# A minibinder against scallop microfibril-associated glycoprotein 4

The binder covered a surface of microfibril-associated glycoprotein 4 from Mizuhopecten yessoensis made of a largely nonpolar N-terminal segment, neighboring strands bearing basic side chains, and an adjoining loop and helix. All structures and binding effects described here were computed, and none was measured.

Target sequence: MFIPLNFVQVFQRRIDGATDFLRGWDEYKNGFGDANHEFWLGNEKIHTLTSEDDNEMRVDMEDFETNTAYAKYQRFAIGNAEDDYRLDISGYSGNEGNSLAEHNGQPFSTHDHGNTYCAVTYSGAWWYDNCHSSNLNGLYLFGSSPQYAKGIIWGTWKAYYYSLKSTKMMIRRLAIP

Starting binder, 65 residues: MKDLIRELIELFQTGKATDETLFAMAEVMSIFYNNDDPNPSEDMKEAEELAFELNAAYLKWYFGL

The predicted pose of the binder on its target:
């Protein structure tokens, strides 16, 4: 099936905490939630969308005080299941820092697969290093929280005791000039 | 713009999407992908919510869901 150039897809949304994101490997592989609301598309589908052509990524974020932040990446792809959907990301630009920098080259982990220590400790699923500077699949903790780094975290923006109000993660098939 | 997005949603949901549907979707979604306006109009906010619905309709169509 052919995907046109400049084609944009949203593959993750957080809005209101109605959807549980503390899921295991199979659900992160296959996807969960409602694409009309909060959802994760699924690592297999994200791999399919990013494996044949080059893609950009954009992350949009909002806090509970109507402030916004964004991060853009000139290259985004994830590996296949045998490589645990390893993150390949580069070319950062944005306004509130690069909280994915340490995650480049890391495999995806859930509470039951991979770096289970990080996923269990920080209640999420991500490309954990030791452990993270971002955690957009973390717990929906409604802003300021005493739960260190377990929330929806973009560490270079709101640090590790603030869980964001909304996120969306989008890919765009690169335009040919 | 909102009426176009509703038409595109229907084309995906009814299985009538064509290459022209995909091109039109790409144009619409690029507006929101590139939009850095911190204070969008209510009309633009409504259009963006429809764009999320369009994204969902496309994904169901593309992946056979």
């Amino acid at each position: 099936m052919f995907i046109p150039l400049n084609f944009v897809q949203v593959f993750q949304r957080r809005i209101d905490g109605a959807t549980d994101f503390l899921r295991g490997w199979d659900e992160y592989k296959n996807g969960f939630g409602d694409a009309n609301h909060e959802f994760w598309l699924g690592n297999e589908k994200i791999h399919t969308l990013t494996s044949e052509d080059d893609n950009e990524m954009r992350v949009d974020m909002e806090d509970f005080e109507t402030n916004t932040a964004y991060a853009k990446y000139q290259r985004f792809a994830i590996g296949n299941a045998e490589d645990d959907y390893r993150l390949d990301i580069s070319g950062y630009s944005g306004n509130e820092g690069n909280s994915l920098a340490e995650h480049n080259g890391q495999p995806f982990s859930t509470h039951d697969h991979g770096n289970t220590y990080c996923a269990v400790t920080y209640s999420g699923a991500w490309w954990y290093d030791n452990c993270h500077s971002s955690n957009l699949n973390g717990l929906y903790l409604f802003g300021s929280s005493p739960q260190y780094a377990k929330g929806i975290i973009w560490g270079t923006w709101k640090a590790y005791y603030y869980s964001l109000k909304s996120t969306k993660m989008m890919i765009r098939r690169l335009a040919i000039p | 713009m909102k009426d176009l997005i509703r038409e595109l949603i229907e084309l995906f949901q009814t299985g009538k999407a064509t290459d022209e549907t995909l091109f039109a979707m790409a144009e619409v979604m690029s507006i929101f992908y590139n939009n850095d306006d911190p204070n969008p109009s209510e009309d633009m906010k409504e259009a963006e919510e429809l764009a999320f619905e369009l994204n969902a309709a496309y994904l169901k169509w593309y992946f056979g869901l």

Binder helix 2 lay along target P4, F7 and V8 and reached R58 and R172. Helix 3 ran from target R13 and K168, past V10, to L41 and K45. Each step introduced mutations into the template, the best binder so far, and was compared with it.

## The basic strands and the N-terminal segment

Step 1, N34->D + F52->D, ranked better. In helix 2, N34 had only grazed target R58 and K72, whereas D34 formed a salt bridge with R172. In helix 3, F52 had rested against target V10, R13 and K168, and D52 paired with both basic residues. Binder S30 also gained a hydrogen bond to target R172, while binder E49 lost its bridge to R13. Charge complementarity probably helped, though the two contributions could not be separated. Both aspartates entered the template.

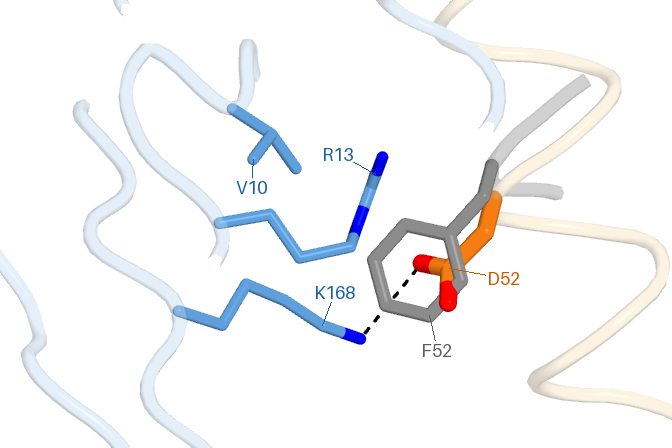
F52->D beside target V10, R13 and K168, with the old side chain gray, the new one orange and target residues blue. The close-ups each come from a single predicted structure, whose polar contacts are dashed; the discussion ignores those that don't recur across predictions.

In step 2, L22->V + N55->L greatly reduced predicted binding. V22 in helix 2 kept the leucine's contacts with target P4 and F7. L55 in helix 3 still touched target V10, but its hydrocarbon side chain could not make the asparagine's hydrogen bond to that backbone. The S30 bond to target R172 also disappeared. Which change mattered was unclear, and neither mutation was kept.

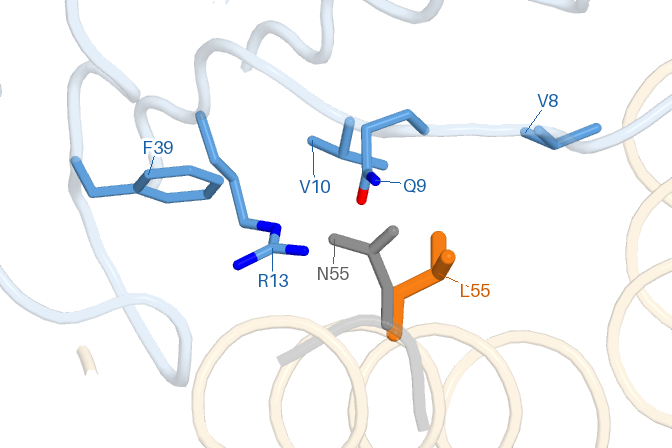
N55->L near target V8, Q9, V10, R13 and F39.

Step 3 combined F23->L + M29->F, both in helix 2, and ranked worse. L23 scarcely reached target P4, where the phenylalanine had packed, while F29 met V8 as the methionine had. Binder L22 and A26 lost target F7, suggesting that the helix sat less snugly. The template stayed.

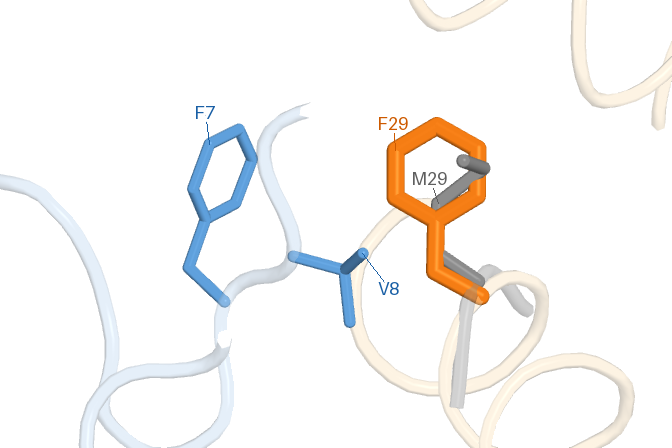
M29->F beside target F7 and V8.

With D36->G + L65->A in step 4, predicted binding fell sharply. D36, in the loop after helix 2, had bridged to target R58 and leaned on Y70. Glycine gave up both, and binder N35 lost its backbone hydrogen bond to R58. The C-terminal L65 had only brushed target K45, so the loop mutation seemed the likelier cause. Both were discarded.

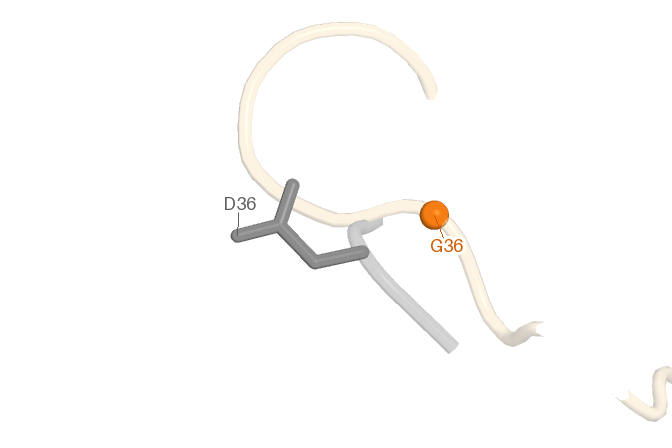
D36->G, with the old binder overlaid on the new pose and no target residue near enough to draw.

## Around target F7 and R58

Step 5, A26->V + Y62->N, left predicted binding about unchanged. The larger V26 added target P4 and N6 to the alanine's contact with F7. Near the end of helix 3, N62 gave up the tyrosine's packing on target M1 and I3, and binder S30 lost its hydrogen bonds. Gains and losses may have cancelled, and the template was retained.

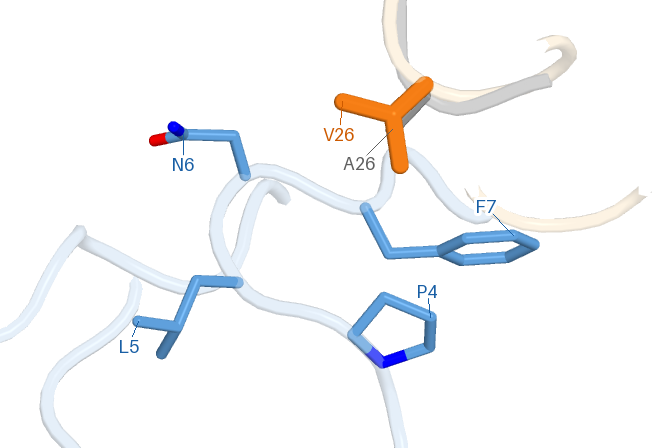
A26->V among target P4, L5, N6 and F7.

D36->L + Y58->S ranked worse in step 6. Leucine preserved the contact with target Y70 but had no charge to offer R58. In helix 3, S58 hydrogen-bonded to target Q9 in place of the tyrosine's packing against F7 and Q9. Losing either the salt bridge or the aromatic cover could have been responsible. Neither mutation was adopted.

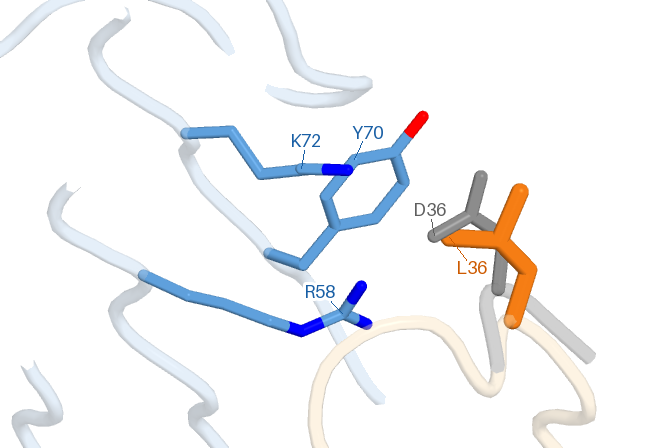
D36->L near target R58, Y70 and K72.

Step 7 brought Y33->R + N55->W, and the design ranked far worse. Y33 in helix 2 had nestled among target V8, E56, R58, M170 and R172, hydrogen-bonding to the backbone of M57 and R58. The pose shifted, and R33 instead met target N6, R172, R173 and A175. W55 spread over target F7, Q9 and V10, but binder L22 and M25 lost their packing. A positive charge between target arginines, or the tryptophan's bulk, may have displaced the binder. The pair was dropped.

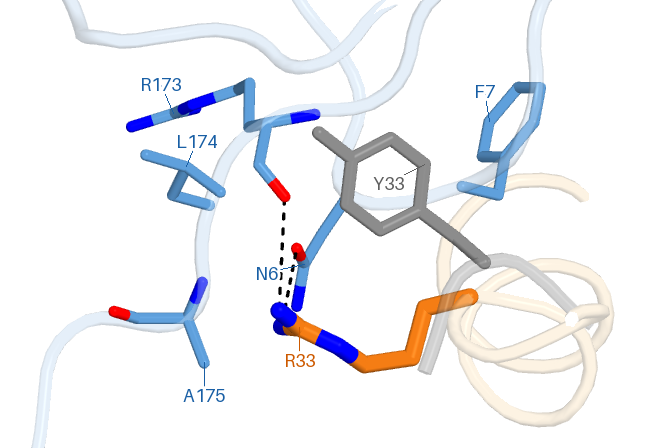
Y33->R near target N6, F7, R173, L174 and A175, with the old binder overlaid on the new pose.

Predicted binding was reduced in step 8 by F23->L + A56->V. V56 in helix 3 touched target A35 and N36 just as alanine had. L23 again drew back from target P4, and binder L22 and A26 again lost F7. The repeat of step 3 suggested that the F23 ring helped seat helix 2, although L23 was never tested alone. The template stood.

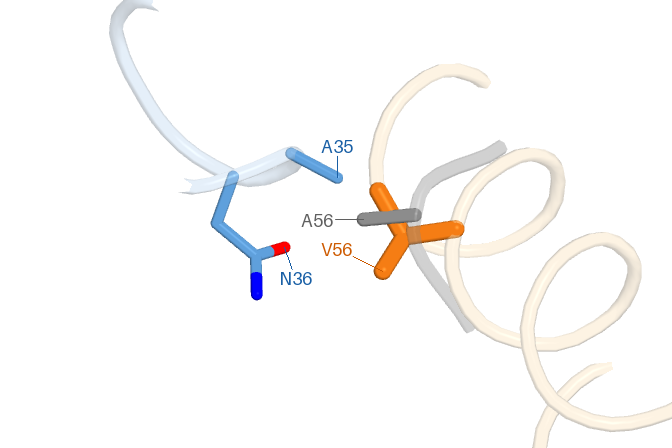
A56->V beside target A35 and N36.

## Where helix 2 meets target R172

Step 9, M29->K + Y33->H, ranked much worse. K29 still touched target V8, but brought a charge to a nonpolar contact. H33 kept most of the tyrosine's neighbors yet lost target E56 and the hydrogen bonds to the M57 and R58 backbone, presumably because it was too short. Neither was carried forward.

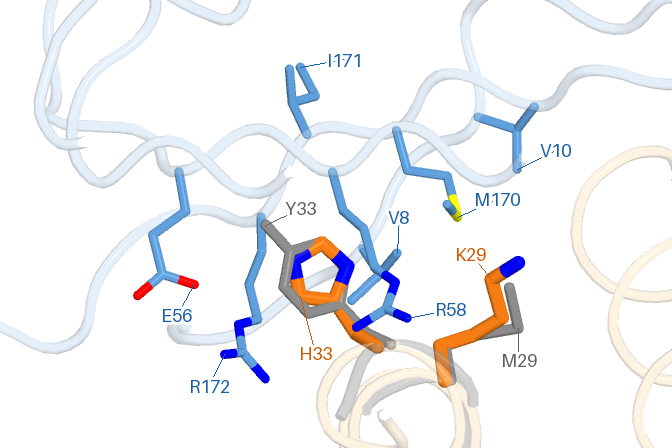
Y33->H and M29->K among target V8, E56, R58, M170 and R172.

In step 10, D34->P + Y58->F caused a large drop in predicted binding. F58 retained target F7 and Q9 and added I3. P34 lost the salt bridge with target R172, while the neighboring binder S30 and Y33 lost hydrogen bonds. Proline lacks a backbone NH and may have distorted the end of helix 2, making it the likelier cause. The template remained.

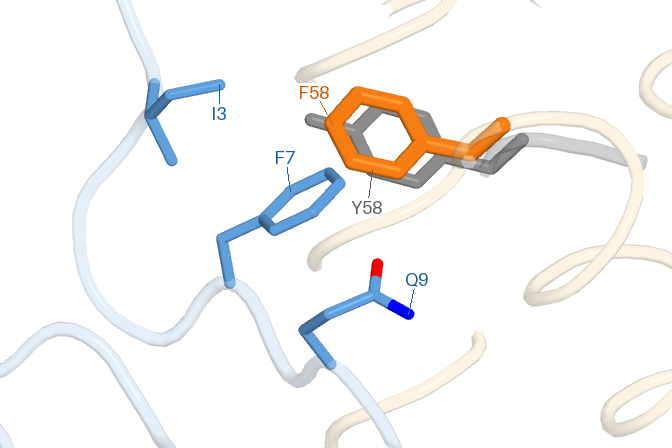
Y58->F against target I3, F7 and Q9.

Y33->L + D52->Q, step 11, ranked worse. L33 packed against target V8, R58, M170 and R172 but had no hydroxyl to bond with the target backbone. The neutral Q52 hydrogen-bonded to target R13 and touched K168, replacing the salt bridges. Both sites kept contact while losing polar pairing, a plausible reason for the decline. Both mutations were set aside.

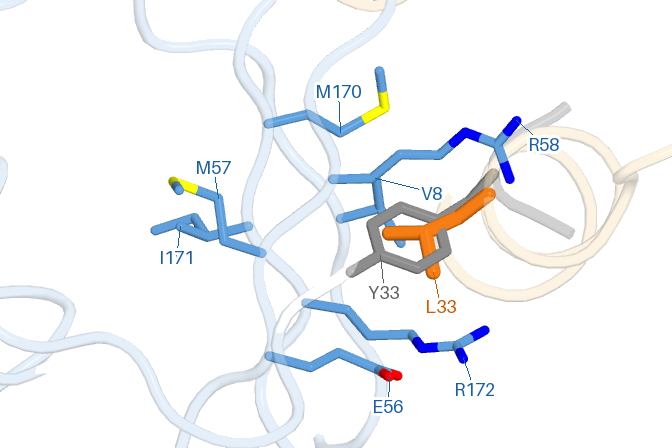
Y33->L among target V8, E56, M57, R58, M170 and R172.

Step 12 tried S30->Y + N35->I, and predicted binding was greatly reduced. The small S30 had hydrogen-bonded to target R172 and the N6 backbone, whereas Y30 only leaned on R172. In the loop, I35 lost the backbone bond to target R58. Binder Y33 also lost its bonds to the target backbone, perhaps because the new ring crowded the site. New bridges from binder D34 to target R58 and K72 did not compensate, and the pair was dropped.

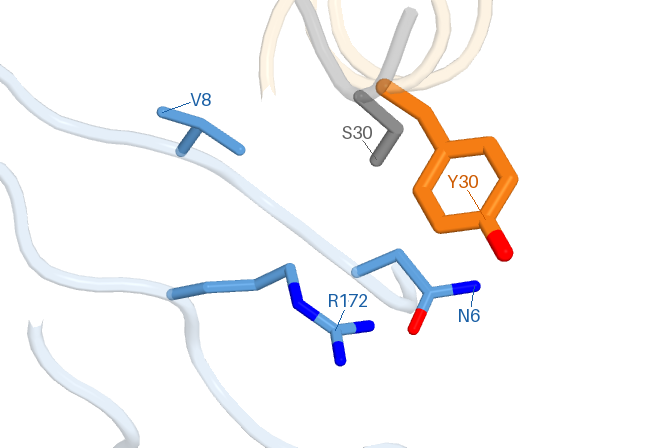
S30->Y beside target N6, V8 and R172.

## Along helix 3 and across to helix 2

After M25->H + D52->I in step 13, the design ranked about the same. H25 in helix 2 packed on target F7 as methionine had. I52 exchanged the aspartate's salt bridges for packing against target R13 and N36, while binder E49 regained its bridge to R13, possibly compensating. An acid at position 52 therefore appeared dispensable, but the template was kept.

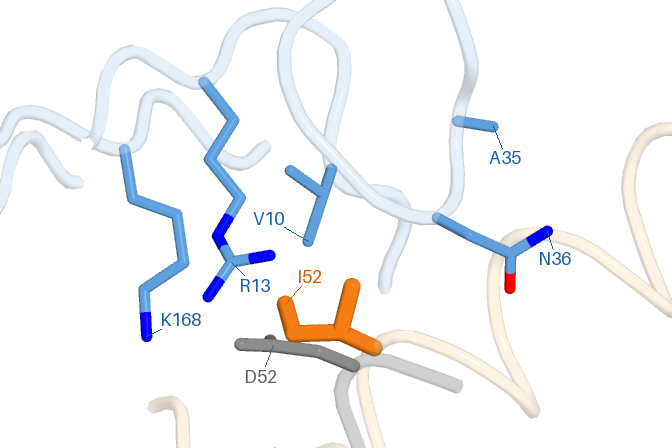
D52->I near target V10, R13, A35, N36 and K168.

Step 14, L59->F + L65->V, reduced predicted binding. L59 in helix 3 had packed against target F39 and L41. The phenylalanine kept L41 but met Q9 and V10 instead of F39, perhaps fitting this nonpolar patch less well. V65 lost only a glancing contact with target K45. Neither mutation was retained.

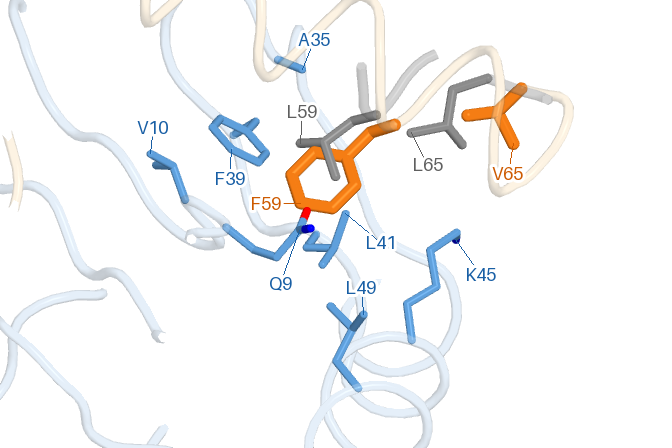
L59->F and L65->V near target Q9, V10, F39, L41, K45 and L49.

For step 15, D34->N + E48->H ranked far worse. Restoring the asparagine removed the salt bridge with target R172, and H48 in helix 3 lost the glutamate's bridge to K168 without finding another partner. The result supported placing acids opposite these basic residues, without showing which mattered more. The template kept both acids.

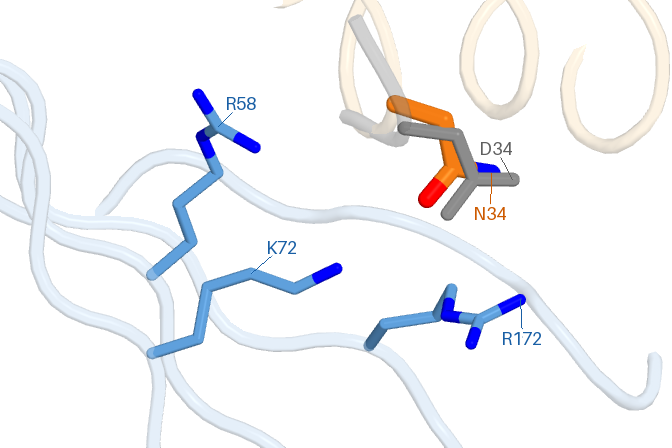
D34->N near target R58, K72 and R172.

Step 16 made E53->K + F63->Y, both in helix 3, and predicted binding improved. Position 53 merely skimmed target N36 with either charge. Y63 kept the phenylalanine's contacts with target L41 and K45 but lost L49, while binder L59 gained A35. These small shifts did not explain the improvement. Both mutations joined the template.

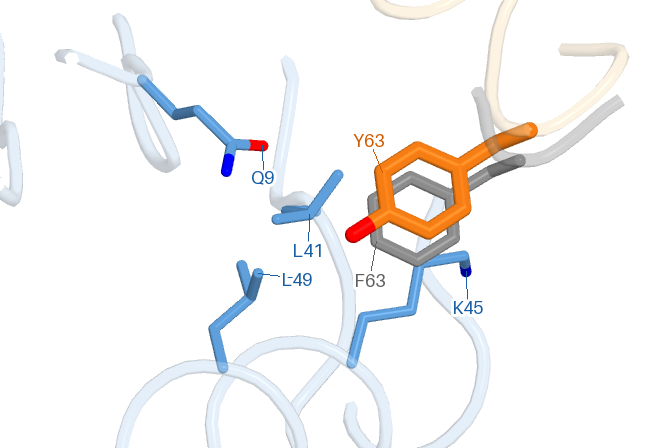
F63->Y near target Q9, L41, K45 and L49.

L22->Y + A26->R ranked much worse in step 17. Both larger side chains still touched target F7, but Y22 lost P4. Binder S30 also lost its bond to the target N6 backbone, and Y33 lost E56. The added bulk may have pushed helix 2 out of place, and both mutations were discarded.

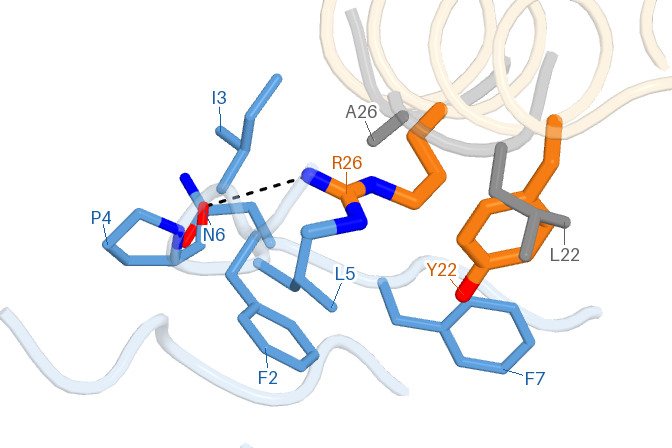
A26->R and L22->Y along target F2 through F7.

In step 18, A17->P + N55->V improved predicted binding. Position 17, in the loop before helix 2, had no lasting target contact before or after. V55 packed on target V10 without the asparagine's backbone hydrogen bond, so that bond was not essential and was unlikely to explain step 2 alone. Binder D52 also lost its bridge to target R13. The contacts did not account for the gain, although proline may have stiffened the loop or the compact valine may have suited V10. Both were kept.

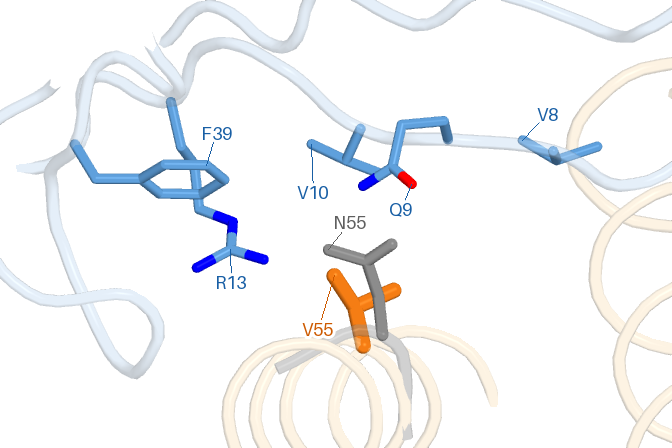
N55->V near target V8, Q9, V10, R13 and F39.

## The complete interface

The best design came from step 18 and carried A17->P + N34->D + F52->D + E53->K + N55->V + F63->Y. It ranked far better than the start, with a confidently predicted interface.

Final binder: MKDLIRELIELFQTGKPTDETLFAMAEVMSIFYDNDDPNPSEDMKEAEELADKLVAAYLKWYYGL

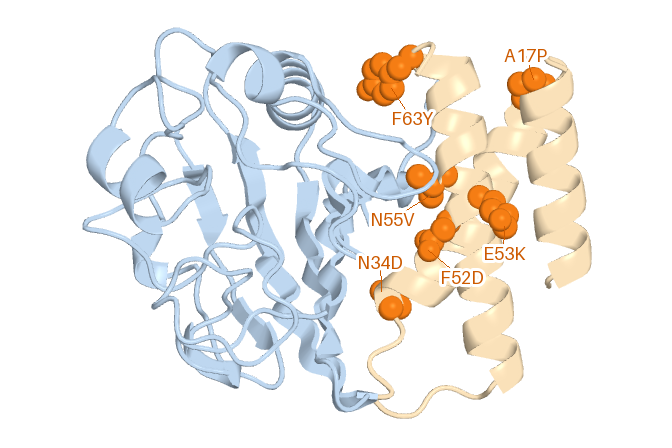
The final complex, with the target pale blue, the binder pale orange and side chains differing from the start as orange spheres.

Because mutations came in pairs, preferences at single positions remain inferences. The predictions favored a tyrosine at binder position 33, packed among target V8, R58, M170 and R172 and hydrogen-bonded to the backbone of M57 and R58. They favored a small polar S30 nearby, and acids opposite the target's basic residues: D34 for R172, D36 for R58 and E48 for K168. Position 52 was more permissive, accommodating aspartate or isoleucine.

Over the target's N-terminal segment, the predictions favored nonpolar packing from binder L22, F23, M29 and Y58, with alanine or valine at 26. Along helix 3, they favored a compact V55 against target V10, L59 beside F39, and an aromatic residue at 63 against L41 and K45. The changes to avoid, judging by the designs that ranked worse, were replacing binder Y33 or F23, removing the acids at 34, 36 or 48, and adding bulk at 22, 30 or 59 or an arginine at 26.